Mutating a nanobody against a bacterial DUF4160 protein

The target was a DUF4160 domain-containing protein from bacteria.

Target sequence: MPLIKRFANCQVRINLKDHAPPHFHVLMRDGKEALIELSGLEILQGNVPRRELSEVLQWAASNRNMLMNKFEELQK

Starting nanobody, numbered sequentially rather than by an antibody scheme: EVQVVESGGGLVQPGGSLRLSCAASGFSADDDIGLMGWYRQAPGNQHERVAIITSLGIADYPDSVKGRFTISRDNAKNTGYLQMNSLKSEDTAVYYCATTAISDYGTSTIYWGQGTQVTVSS

In silico complex, binder last:
């Protein structure tokens, strides 16, 4: 599962061969995880704490096209 | 009771402008509104995202509206806005506001408004 971005307490990763709506994973050091949908940045599942979630959402909004392109590349 | 209410839709000529408003209220004091967004749906089509904005004011747009539409928000009023300029007939749709509330624990809920009609016609 490729690493896309590292934050202080979490990482953003995109799975290979994922057929769900385009999304990325937020992985905490403590093992908590969230899935965030790329079209509207909807949290599909999981419960990453609000502080880390907010950092990721701010970054993802600035990088949504790159994330979408990366998701599409990794499904090939 | 959580409420999301759109306003500002209407009939406008091509090249014209409209400003939509989205008033959100009734949220728990413990929740943050982490995202506000505008979506649109024309008859026979799926929903299309036209803008999102974070609580810090970072916005994203699809290419179809980039440069023409501007989303903004007033966090003190829990109100979002969509300024739509250079409108085209292809922009005709029902526009929906979506607000995402995020709890202290990272649980999220999306609240949708009723929609407001935008019609771009000569």
């Amino acid at each position: 599962m490729p690493l896309i971005k590292r934050f202080a307490n979490c990482q953003v990763r995109i799975n290979l061969k994922d057929h769900a709506p385009p999304h990325f994973h937020v992985l905490m050091r403590d093992g908590k995880e969230a899935l965030i949908e790329l079209s509207g940045l909807e949290i599909l599942q999981g419960n990453v704490p609000r502080r880390e979630l907010s950092e990721v959402l701010q970054w993802a909004a600035s990088n949504r096209n790159m994330l979408m392109n990366k998701f599409e590349e990794l499904q090939k | 009771e959580v409420q999301v209410v759109e306003s500002g839709g209407g009939l406008v000529q091509p090249g014209g402008s409209l400003r939509l408003s989205c008033a959100a209220s009734g949220f728990s004091a413990d929740d943050d509104i982490g995202l506000m967004g505008w979506y649109r749906q024309a008859p026979g089509n799926q929903h299309e995202r036209v803008a999102i904005i974070t609580s810090l004011g970072i916005a994203d747009y699809p290419d179809s509206v980039k440069g023409r539409f501007t989303i903004s928000r007033d966090n003190a009023k829990n109100t979002g806005y969509l300024q739509m300029n250079s409108l085209k007939s292809e922009d005709t749709a029902v526009y929906y506001c979506a607000t995402t509330a995020i709890s202290d624990y990272g649980t999220s809920t999306i609240y949708w408004g009723q929609g407001t009609q935008v019609t771009v016609s000569s």

Every structure and outcome here was computed, and none comes from a binding measurement.

1. The variant S108A/I110V trimmed two side chains in the nanobody's CDR3 loop, where S108 rested against target I43 and I110 against target E42. It came out far behind in the prediction, so the starting design remained the template. No reliable binding pose emerged. Smaller side chains may have loosened the fit, but the effects of the two mutations could not be separated.

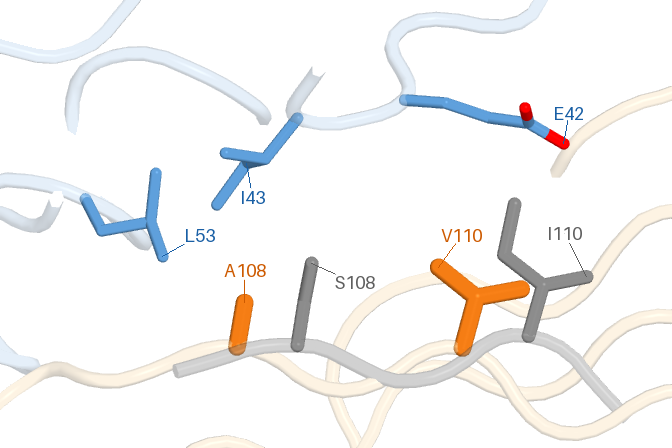
S108A/I110V beside target E42, I43 and L53, with old side chains in gray, new ones in orange and target residues in blue. In every panel, a dashed line is a polar contact in that particular model; a bond that most other predictions lack is treated as absent in the text.

2. T100Q lengthened a CDR3 residue that had no consistent contact with the target. The prediction put this variant far ahead, and it became the template. Q100 hydrogen-bonded to the backbone of target L41 and I43 and lay against E42 and I43, while nanobody S108 gained its own hydrogen bond to the I43 backbone. Glutamine probably reached backbone groups that threonine could not, with an amide able to both donate and accept hydrogen bonds.

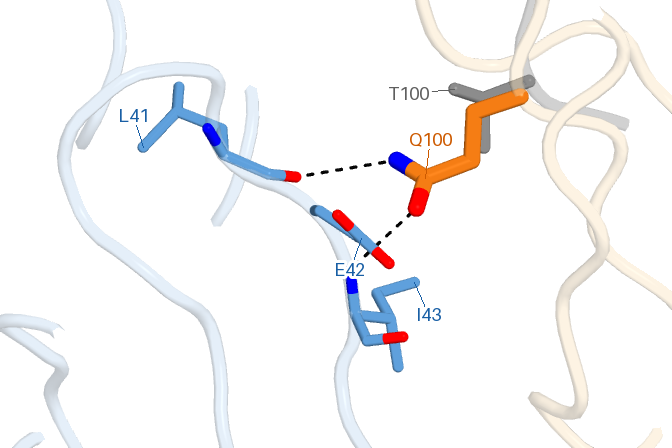
T100Q with target L41, E42 and I43.

3. In CDR1, D30Q removed the charge from a residue whose backbone hydrogen-bonded to target R50. The variant finished about level with the template and was not kept. Q30 made the same bond, which plausibly depended little on the side chain.

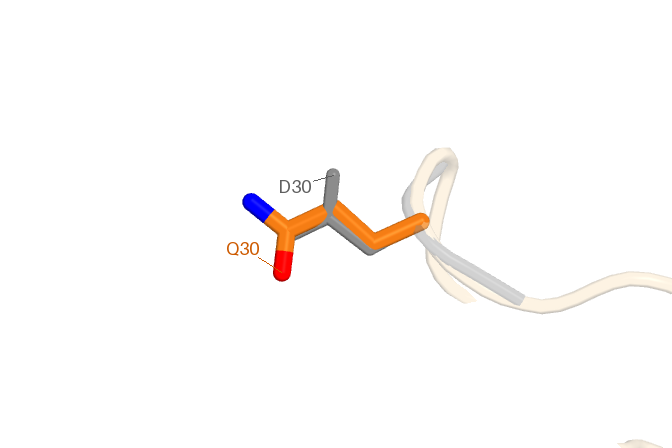
D30Q, with no target residue near enough to draw.

4. R49K altered a framework arginine that hydrogen-bonded to the backbone of target S39 and lay against target R64, despite their like charges. This variant fell far behind in the prediction. It could not be placed on the target with confidence. Lysine preserves the charge but lacks arginine's flat guanidinium group, whose shape and hydrogen bonding were probably what suited this spot.

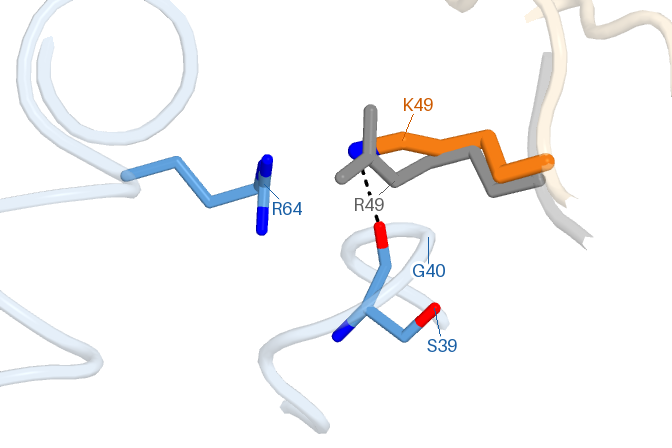
R49K near target S39, G40 and R64.

5. Q100R replaced the glutamine that bonded to the backbone of target L41 and I43 and touched E42 and I43. The template stayed far ahead in the prediction. Although arginine might seem a natural partner for target E42, no convincing complex formed. It is longer than glutamine and its side chain cannot accept hydrogen bonds, so it likely matched the target backbone poorly.

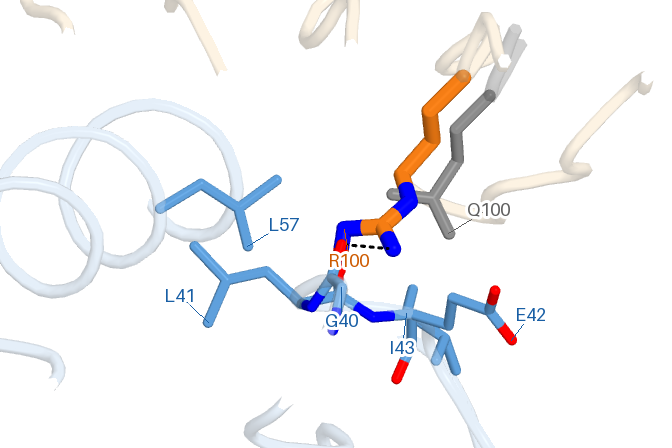
Q100R among target G40, L41, E42, I43 and L57.

6. G106D added an acidic side chain to a CDR3 glycine that grazed target I43, G46, V48, P49, R50 and L53. In the prediction, it landed far behind. There was no dependable pose to inspect, but the glycine may have sat too close to the target to allow a side chain, or adopted a bend that other residues resist.

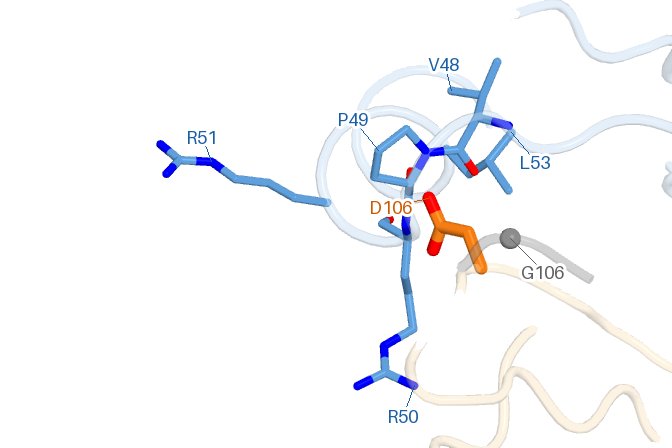
G106D laid onto the template's pose, with target V48, P49, R50, R51 and L53.

7. D104E extended a CDR3 aspartate that held target R50 through a salt bridge and a backbone-to-backbone hydrogen bond. It came out ahead in the prediction and joined T100Q in the template. E104 kept the backbone bond but lost the salt bridge, so the contacts did not explain the gain.

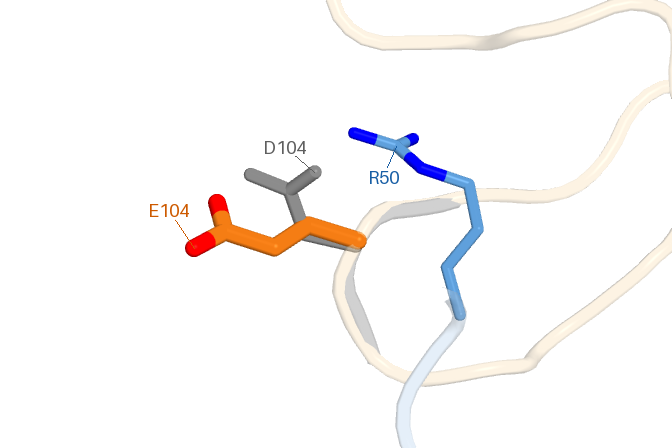
D104E beside target R50.

8. Y105E put an acid in place of a CDR3 tyrosine that only brushed target N47, V48 and P49. The prediction was roughly a tie, and the template kept its tyrosine. E105 brushed the same residues and also target R50, suggesting that neither side chain contributed much.

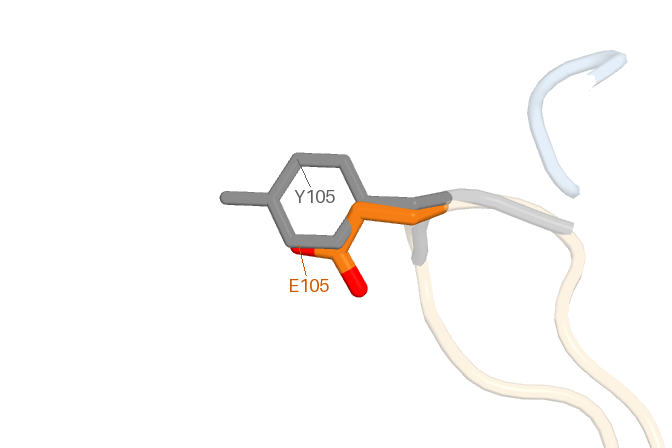
Y105E, with no target residue within drawing distance.

9. G106Y placed an aromatic ring on the glycine that lightly touched target I43, G46, V48, P49, R50 and L53. This variant trailed far behind in the prediction. Tyrosine settled against target N47, V48 and P49, but nanobody E104 lost its backbone bond to target R50. Accommodating the ring probably shifted the loop, at a cost the new packing could not repay.

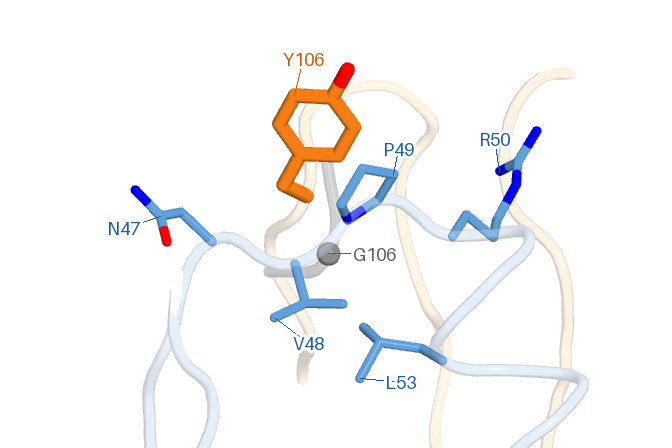
G106Y with target N47, V48, P49, R50 and L53.

10. G106D was tried again, now on the template carrying E104, where the glycine skimmed the same target patch around V48, R50 and L53. Once more it came out far behind in the prediction. The pose was again unresolved, consistent with a need for glycine's small size or flexibility.

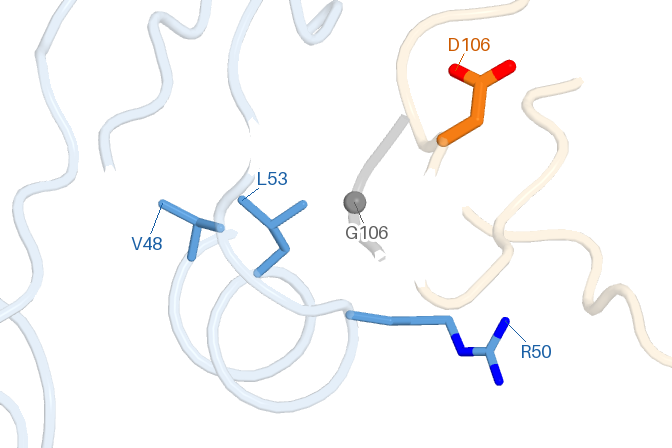
G106D overlaid on the template's pose, beside target V48, R50 and L53.

11. In CDR2, I52M swapped a branched side chain resting on target G40 and L41 for a longer, more flexible one. The prediction left it far behind. Methionine retained those contacts and reached target R64, but nanobody Q100 lost both its hydrogen bond and its packing with target I43. The extra length may have nudged the nanobody out of position, disturbing a different loop.

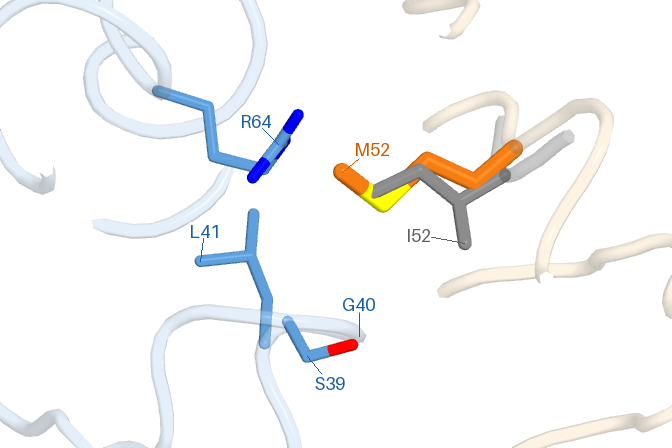
I52M near target S39, G40, L41 and R64.

12. G106L/S108R enlarged two CDR3 residues: the glycine lying lightly against the target patch around V48 and R50, and the serine that touched target I43 and bonded to its backbone. The pair ended far behind in the prediction. No trustworthy pose was found. Crowding was a likely cause, though either mutation or both could have been responsible.

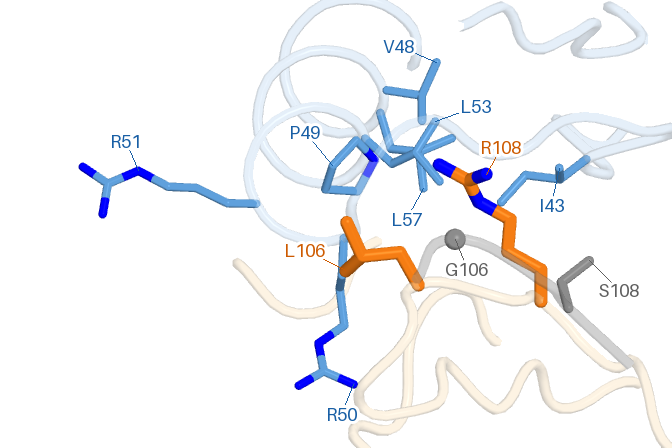
G106L/S108R laid onto the template's pose, with target I43, V48, P49, R50, R51, L53 and L57.

13. S108V changed that serine alone, removing the hydroxyl from a residue that hydrogen-bonded to the backbone of target I43. Compared with the template, it came out far behind in the prediction. Valine still touched I43 without the bond, and nanobody I102 gained contact with target L53. However, nanobody Q100 lost its hold on target I43, and nanobody I52 parted from target G40. The small, polar serine apparently helped keep the surrounding interface seated.

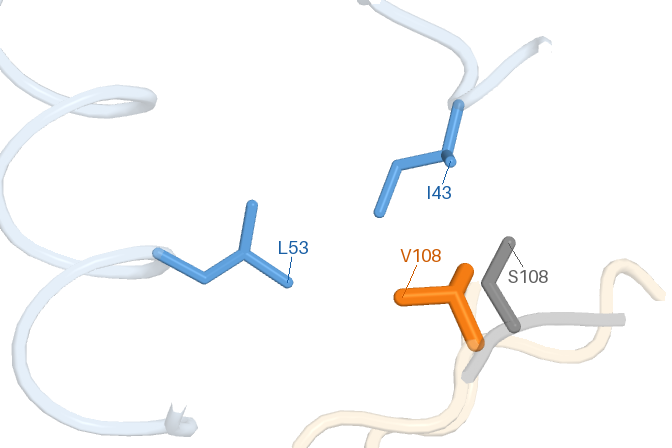
S108V with target I43 and L53.

14. S103V made a CDR3 residue hydrophobic where it had only glancing contact with target R50. The variant dropped far behind in the prediction. Valine's own contact was just as faint, and nanobody E104 gained a salt bridge to R50, but hydrogen bonds were lost from the nanobody's I102 backbone to target R50 and from its S108 to target I43. Serine may therefore have mattered mainly for the shape of the loop.

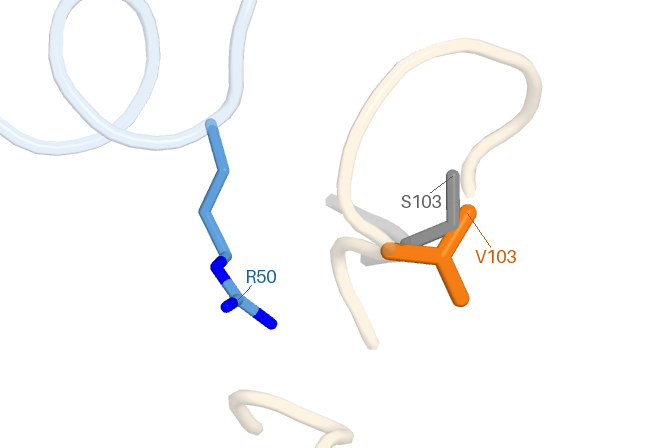
S103V beside target R50.

15. Y105E/I110V changed the tyrosine that skirted target N47, V48 and P49 and the isoleucine that leaned on target E42. It came out neither clearly ahead nor behind in the prediction, and the template stood. Both new residues preserved the old contacts. This tolerance of valine hinted that S108A had been the costly part of the first variant, although the template had since changed.

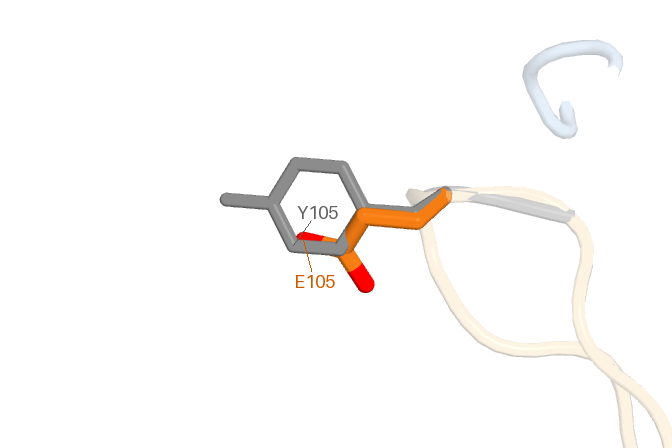
The Y105E mutation, with no target residue close enough to show.

16. I33V/G34E changed two CDR1 neighbors, neither in steady contact with the target. The prediction placed the pair ahead, and both entered the template. V33 still made no lasting contact, whereas E34 lay against target R50 and hydrogen-bonded to target S54. Reaching this helix offered a plausible explanation, but neither mutation was tested alone.

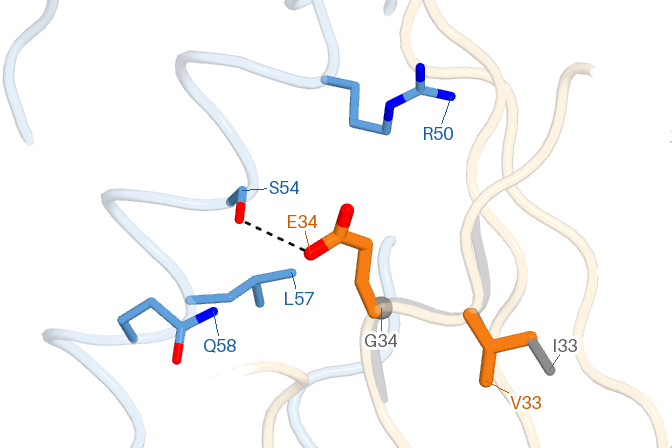
I33V/G34E with target R50, S54, L57 and Q58.

The best design overall carried I33V/G34E/T100Q/D104E and came out far ahead of the starting nanobody in the prediction, with a confidently modelled interface.

Final sequence: EVQVVESGGGLVQPGGSLRLSCAASGFSADDDVELMGWYRQAPGNQHERVAIITSLGIADYPDSVKGRFTISRDNAKNTGYLQMNSLKSEDTAVYYCATQAISEYGTSTIYWGQGTQVTVSS

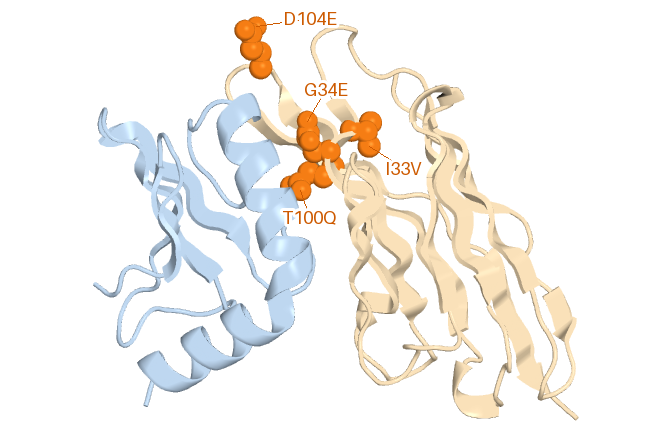
The final complex, with the target in pale blue, the nanobody in pale orange and the side chains that differ from the start as orange spheres.

Against this target, the predictions favored a binder that hydrogen-bonded to the backbone of the loop from S39 to I43. On the nanobody, that meant glutamine at 100, the largest single gain, along with serine at 108 and arginine at 49. Nanobody L35, I52 and I110 supplied hydrophobic packing along the same loop, with isoleucine strongly preferred to methionine at 52 and valine apparently acceptable at 110.

The other focus was target R50, held by the backbones of nanobody D30, I102 and E104 and a salt bridge from D32. Glutamate was favored over aspartate at 104, and E34, introduced together with V33, extended the interface to target S54. In CDR2, T54, S55, L56 and I58 covered the target helix around Q58, and D60 paired with target R64, though none of these was varied.

The predictions argued against adding a side chain at nanobody G106, putting valine at 103 or 108, or using lysine at 49 or arginine at 100. Positions 30 and 105 tolerated the mutations tried. Variants that gained a contact while giving up hydrogen bonds to the target's backbone consistently came out far behind.